The target is a TlpA family protein disulfide reductase from Geodermatophilaceae.

Target sequence: MGSDQGGLPDLQLPCLGAGPDVSLTHLAGRPTLINLWASWCGPCREEMPLLQDAFEEDGDQIRFLGIVTRDEPSVAIDFASTIGADYPHAVDTDGALLDALGVPGLPVTLAVDASGRIVAKQIGQMDASELASLMDALMETPPTEGPTR

Starting binder: NPYKYTEEDLRNAARYMFLYLRRKMTPEEIEELSVEEFRRRYPGLYPVFRQMTPEQVERIAEELLREEGGEGLEEFRRLLERIAAQ

Structure prediction before any mutation:
């Protein structure tokens, strides 16, 4: 593996459910919050309502993408439906993204800017303050105008 | 900080890994999988399973036998035991 350049690996992942594959190298153009989770992951389950709330509030400005990581897709579909995690999800049954990140487990949340660069990473369960920090890293504040939060 | 998982979380992670390995390899290949090779292949999961106690491995293996059947299970149980002993 090369240097830690802050980019996402070149992975193409199936959509959870119906939809086109997601290419992790084609996310440029919009800031994106990527959340790696699994249905077996209790801390993932506990934080997902915070992510859904943020999606409902800021989803027009920030792309939200869940990555179902090392999990059975049929189980994950049922779980996401039950929680009401309405933002798009892709499937990484082999855990290729998690392995490329080199972190010790789930959940992991990545803030990816509009150029496709990882600018912040939360390792482990987030509380509301930690999620807000990731969102702030993705929101630009123009010199004459503040971000809508 | 360090990820901490309940026994139920560890059980469900183990279920995923057992089913994944059973689809990909034979019971003999699971038996031959060293801890070092597991860590190399699955660096994101190695630390999860390293949190297990021997008592948890035993309870989880018993549950997997009931729920998923026994092919490859004893080999997987021994793999978990080797990882947990690290």
């Amino acid at each position: 593996m090369g240097s830690d350049q802050g980019g996402l690996p070149d992975l193409q992942l199936p959509c959870l459910g119906a939809g086109p594959d997601v290419s992790l190298t084609h996310l440029a153009g919009r800031p994106t919050l990527i959340n790696l989770w699994a249905s077996w992951c209790g801390p993932c389950r506990e934080e997902m309502p915070l992510l859904q709330d943020a999606f409902e509030e800021d989803g027009d400005q920030i792309r939200f993408l869940g990555i179902v990581t090392r999990d059975e897709p049929s189980v994950a579909i049922d779980f996401a439906s039950t929680i009401g995690a309405d933002y798009p999800h892709a499937v990484d049954t082999d855990g290729a993204l998690l392995d490329a990140l080199g972190v010790p487990g789930l959940p992991v949340t990545l803030a990816v800017d509009a150029s496709g660069r990882i600018v912040a990473k939360q390792i482990g369960q987030m509380d509301a303050s930690e999620l807000a920090s990731l969102m702030d890293a993705l929101m630009e504040t123009p010199p004459t105008e503040g971000p809508t939060r | 900080n360090p990820y901490k998982y309940t026994e139920e979380d560890l059980r469900n992670a183990a279920r995923y890994m057992f089913l994944y390995l059973r689809r990909k390899m034979t019971p003999e290949e699971i038996e031959e999988l060293s801890v070092e090779e597991f860590r190399r292949r699955y660096p994101g999961l190695y630390p999860v399973f390293r949190q297990m106690t021997p008592e948890q491995v035993e309870r989880i293996a018993e549950e997997l036998l009931r729920e998923e059947g026994g092919e490859g299970l004893e080999e997987f149980r021994r793999l978990l035991e080797r990882i947990a002993a690290q």

All structures and outcomes here were computed rather than measured, with each effect judged by comparing predicted interfaces.

## Trial 1: V48S

Val48, in binder helix 4, grazed the target's Pro104 and Gly105. With serine there, predicted affinity fell sharply. The binder could no longer be placed reliably, suggesting that this nonpolar side chain mattered more than its light contacts implied. The starting design remained the parent.

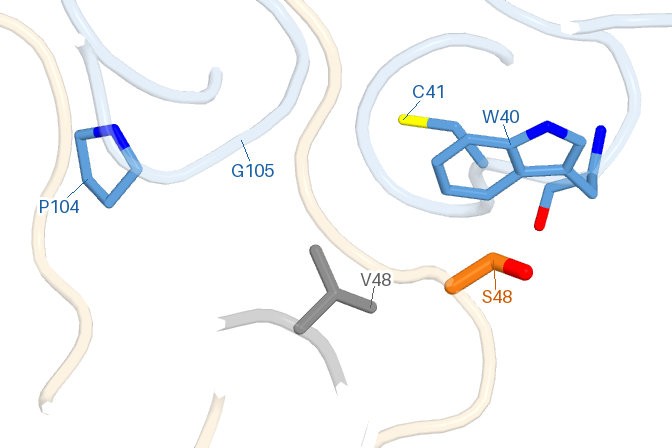
V48S overlaid on the parent's pose near target Trp40, Pro104 and Gly105, with the old side chain gray, the new one orange and target residues blue. Dashes in these pictures mark polar contacts in a single prediction; the text counts only contacts that most of the models share.

## Trial 2: Y5L

The binder's loop residue Tyr5 lay against target Pro43 and hydrogen-bonded to the backbone of Leu106. The leucine variant was expected to be a much weaker binder and was dropped. Its pose was uncertain, but leucine lacks both the ring and the hydroxyl that probably secured this loop.

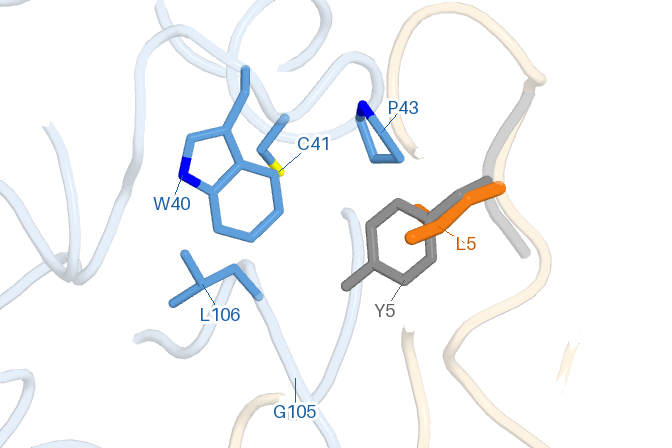
Y5L overlaid on the parent's pose near target Pro43 and Leu106.

## Trial 3: P43G

Pro43, at the start of binder helix 4, rested on target Asp99. The modelled interface improved with glycine, and this variant became the parent.

The pose shifted, leaving Gly43 just brushing target Pro104. Binder Asp9 gained contact with target Trp40, and binder Asn12 with target Val75, while target Arg70 lost its hydrogen bond to Tyr16 and its contact with Tyr42. Removing the rigid proline may have let the binder settle differently.

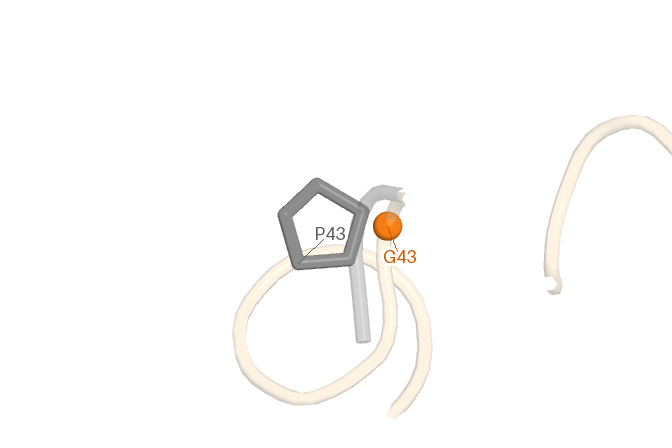
P43G, with the old binder overlaid on the new pose.

## Trial 4: D9E

Asp9, in binder helix 1, touched target Trp40 and formed a salt bridge with Arg45. Glutamate was predicted to impair binding severely and was not kept. No dependable pose emerged despite the conserved charge, so the carboxylate's exact reach probably mattered.

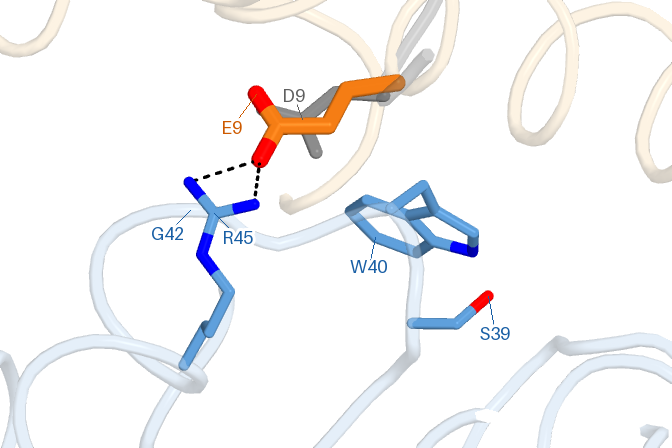
D9E beside target Trp40, Gly42 and Arg45.

## Trial 5: D9Y

The same binder aspartate, adjoining target Trp40 and Arg45, was changed to tyrosine. This was computed to be highly unfavorable, and Asp9 stayed. The binder's placement was again unresolved. Both replacements were larger than aspartate, consistent with a site suited to a short acidic side chain.

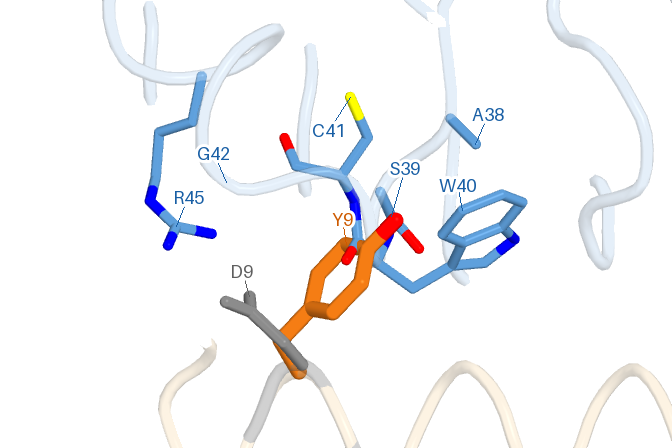
Target Trp40 and Arg45 with D9Y overlaid on the parent's pose.

## Trial 6: Y20K

Tyr20, further along binder helix 1, leaned on target Asp94. Predicted affinity dropped steeply with lysine, so the parent stood. There was no trustworthy pose to interpret, but the ring's broad surface was apparently worth more than a possible charge pair with Asp94.

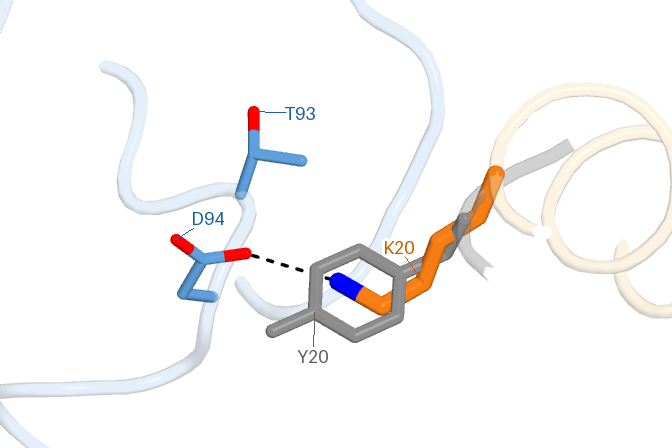
Y20K next to target Thr93 and Asp94.

## Trial 7: G44I

Gly44, in binder helix 4, made only glancing contact with target Trp40, Pro104 and Gly105. Isoleucine was predicted to improve binding greatly and joined P43G in the new parent.

Ile44 nestled among target Trp40, Arg70, Leu98, Gly105 and Leu106, probably filling a largely hydrophobic hollow that glycine had left empty. Binder Tyr16 also regained its hydrogen bond to Arg70, and binder Tyr20 touched target Thr93 and hydrogen-bonded to Asp94.

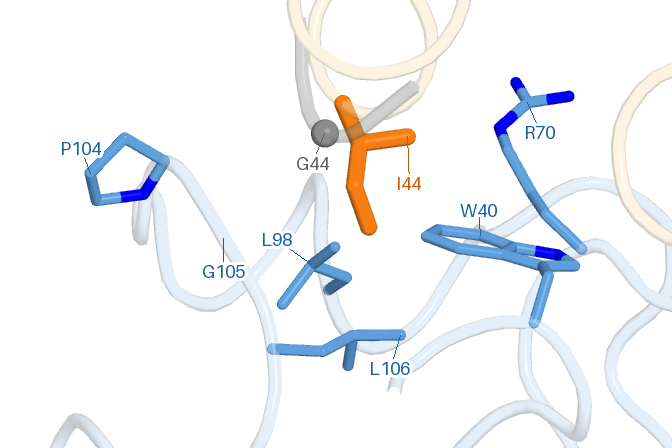
G44I among target Trp40, Arg70, Leu98, Gly105 and Leu106.

## Trial 8: Y16E

Tyr16, in binder helix 1, lay against target Arg70 and Asp71 and hydrogen-bonded to Arg70 and the Thr93 backbone. The modelled interface deteriorated badly with glutamate, which was discarded. No credible pose was found. Glutamate gave up the ring and may also have been repelled by target Asp71 and Glu72.

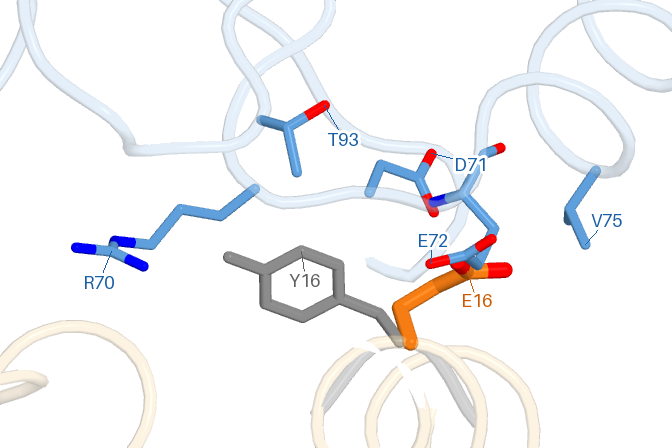
Y16E overlaid on the parent's pose near target Arg70, Asp71, Glu72 and Thr93.

## Trial 9: Y3V

Near the binder's N terminus, Tyr3 covered target Gly42 and Pro43. Valine left predicted affinity essentially unchanged and was not adopted. It retained only the Pro43 contact, implying that the ring added little here.

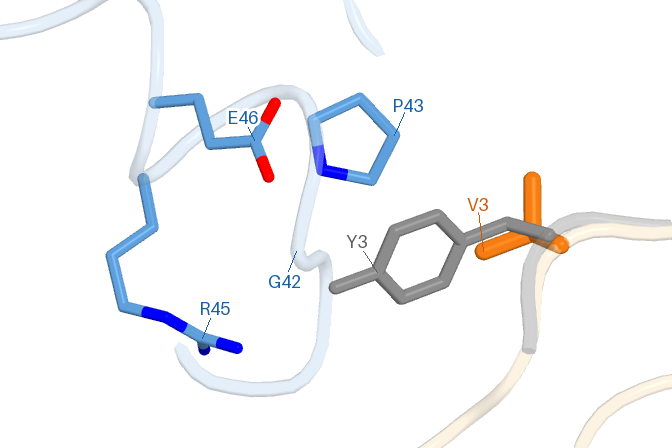
Y3V beside target Gly42 and Pro43.

## Trial 10: Y16H

Binder Tyr16, with its hydrogen bonds to target Arg70 and the Thr93 backbone, was changed to histidine. The result was expected to be a far weaker binder, and tyrosine stayed.

His16 still touched target Arg70 and Asp71, but hydrogen-bonded instead to Glu72 and the Asp71 backbone. Taken with Y16E, this suggested that tyrosine's long aromatic side chain and hydroxyl placement were hard to replace.

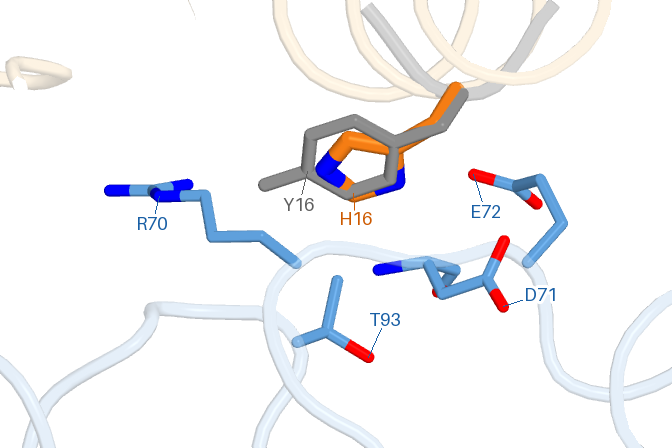
Y16H with target Arg70, Asp71, Glu72 and Thr93.

## Trial 11: R41W

Arg41, in binder helix 3, only skimmed target Arg70. Tryptophan was computed to be about neutral, so the parent was retained. Trp41 remained peripheral, and a new contact between binder Arg15 and target Glu72 brought no evident benefit.

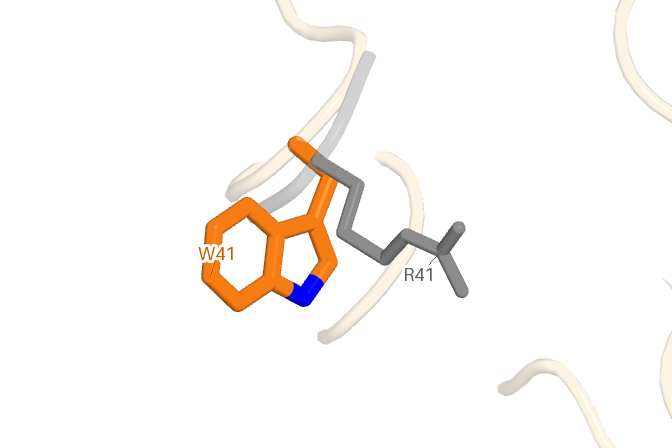
R41W in close-up, with no target residue near enough to be drawn.

## Trial 12: L45Q

Leu45, in binder helix 4, sat against target Trp40. Glutamine was computed to be strongly unfavorable and was set aside.

Gln45 still reached Trp40, but target Arg70 lost its hydrogen bond to binder Tyr16 and its contact with Tyr42. A polar amide probably made a poorer neighbor for the indole and unsettled the surrounding residues.

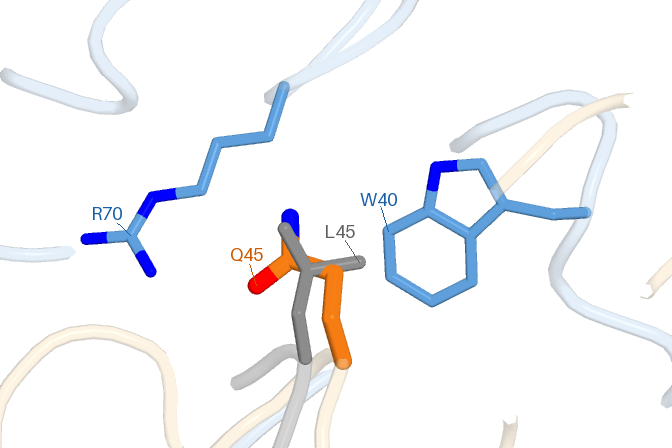
L45Q near target Trp40 and Arg70.

## Trial 13: I44F

Binder Ile44, lodged among target Trp40, Arg70, Leu98, Gly105 and Leu106, was changed to phenylalanine. Predicted affinity fell markedly, and isoleucine was kept.

Phe44 touched only Trp40 and Arg70. Binder Tyr16 lost its hydrogen bond to Arg70, while Tyr20 lost its Thr93 contact and Asp94 hydrogen bond. The hollow seemed to need filling, but a rigid ring was probably too bulky to enter it.

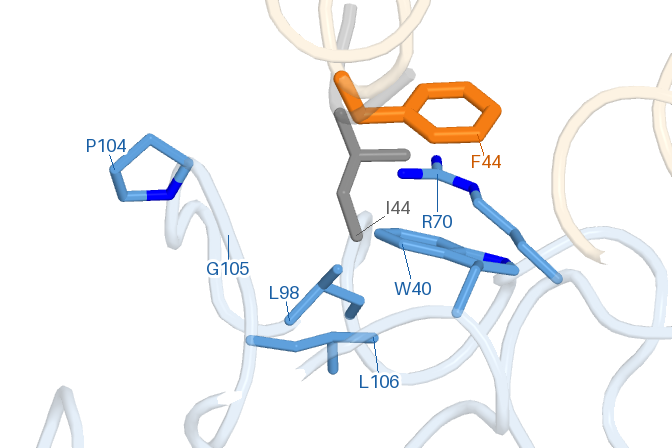
I44F among target Trp40, Arg70, Leu98, Gly105 and Leu106.

## Trial 14: R41M

Binder Arg41, at the fringe of target Arg70, was changed to methionine. The modelled interface was no better or worse, and the parent stood. Like tryptophan, methionine hardly met Arg70, suggesting that this position contributed little.

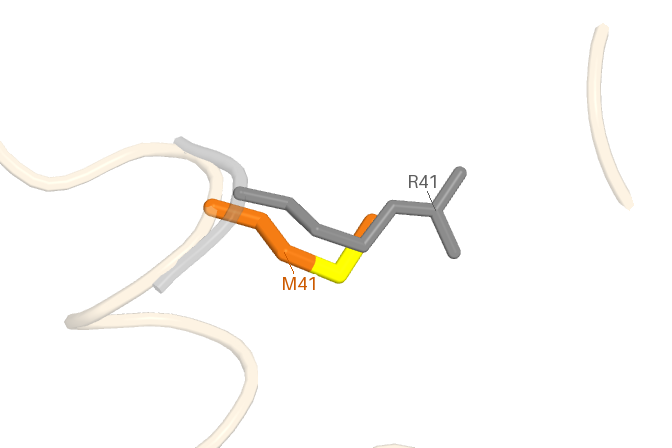
R41M in close-up, with no target residue within drawing range.

## Trial 15: Y42F

The binder's loop residue Tyr42 rested against target Arg70. Phenylalanine made little difference to predicted binding and was not carried forward. Its ring kept that contact, so the hydroxyl appeared dispensable. Binder Arg15 also picked up contact with target Glu72, and binder Tyr16 with Thr93.

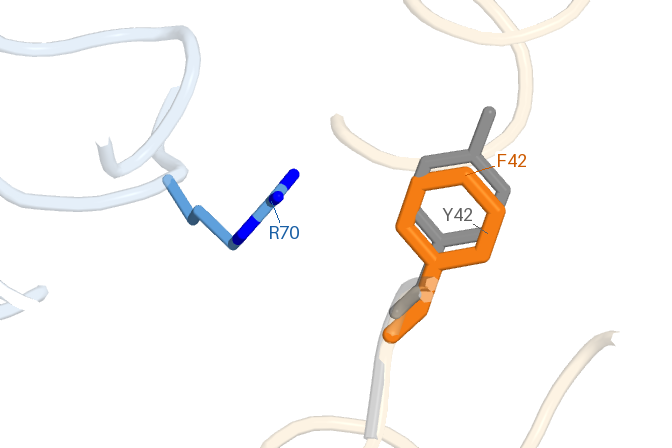
Y42F beside target Arg70.

## Trial 16: N12H

Asn12, in binder helix 1, touched target Trp40 and Val75. The histidine variant was expected to bind about as well and did not replace the parent. It kept the same partners, suggesting room for a somewhat larger polar residue.

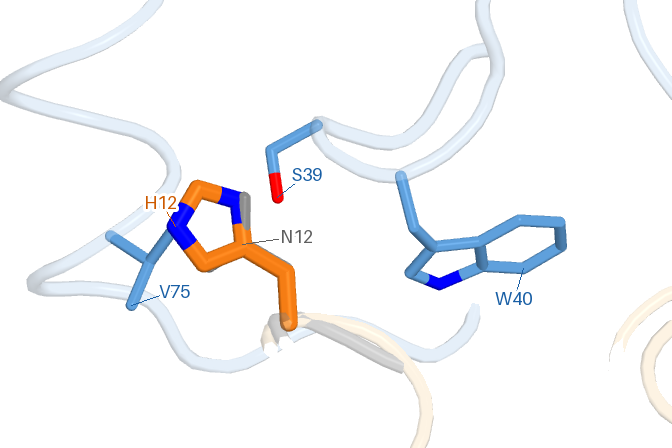
N12H near target Ser39, Trp40 and Val75.

## Trial 17: K24E

Lys24, in binder helix 1, had marginal contact with target Asp94. Predicted affinity held steady with glutamate, and the parent was unchanged. Glu24 made no persistent target contact, so this position probably lay too far out for its charge to matter.

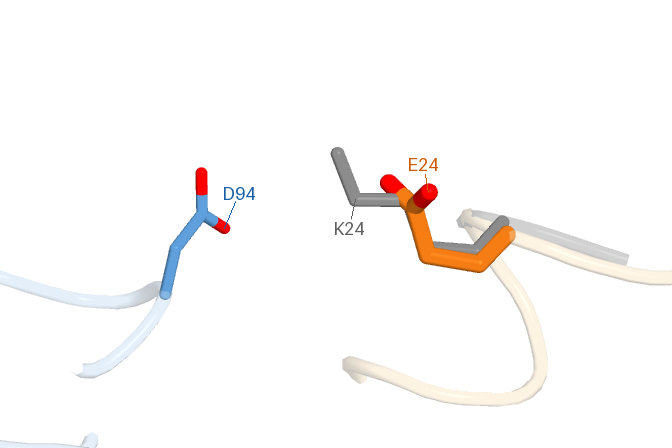
K24E near target Asp94.

## The resulting design

The best design was P43G/G44I, with a confidently modelled interface and much higher predicted affinity than the start.

Final binder: NPYKYTEEDLRNAARYMFLYLRRKMTPEEIEELSVEEFRRRYGILYPVFRQMTPEQVERIAEELLREEGGEGLEEFRRLLERIAAQ

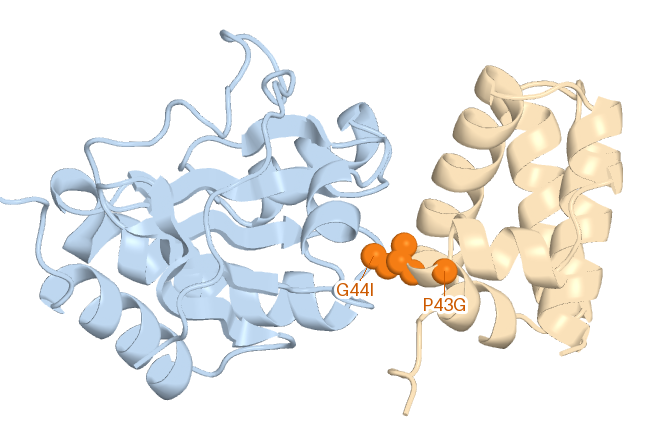
The whole final complex, with the target pale blue, the binder pale orange and side chains that differ from the start as orange spheres.

## What the predictions favored

The interface centered on target Trp40 and Arg70. In binder helix 4, the predictions favored a branched aliphatic residue at 44, reaching target Leu98 and Leu106, with glycine before it. Nonpolar Leu45 and Val48 flanked Trp40 in the final model.

In binder helix 1, they favored a short acid at 9 for target Arg45, tyrosine at 16 for Arg70 and the Thr93 backbone, and tyrosine at 20 for Thr93 and Asp94. Binder Ala13 against Trp40, and Leu19 and the salt-bridging Arg23 against Glu72, also contributed contacts but were never varied. Tyr5 was preferred over leucine in the starting pose, although it was not among the final contacts.

The changes predicted to be worth avoiding were polar residues at binder positions 45 and 48, an aromatic ring at 44, larger side chains at 9, and replacement of Tyr16 or Tyr20, even with a charge that looked complementary. Positions 3, 12, 24, 41 and 42 tolerated the changes tried, without a clear predicted gain.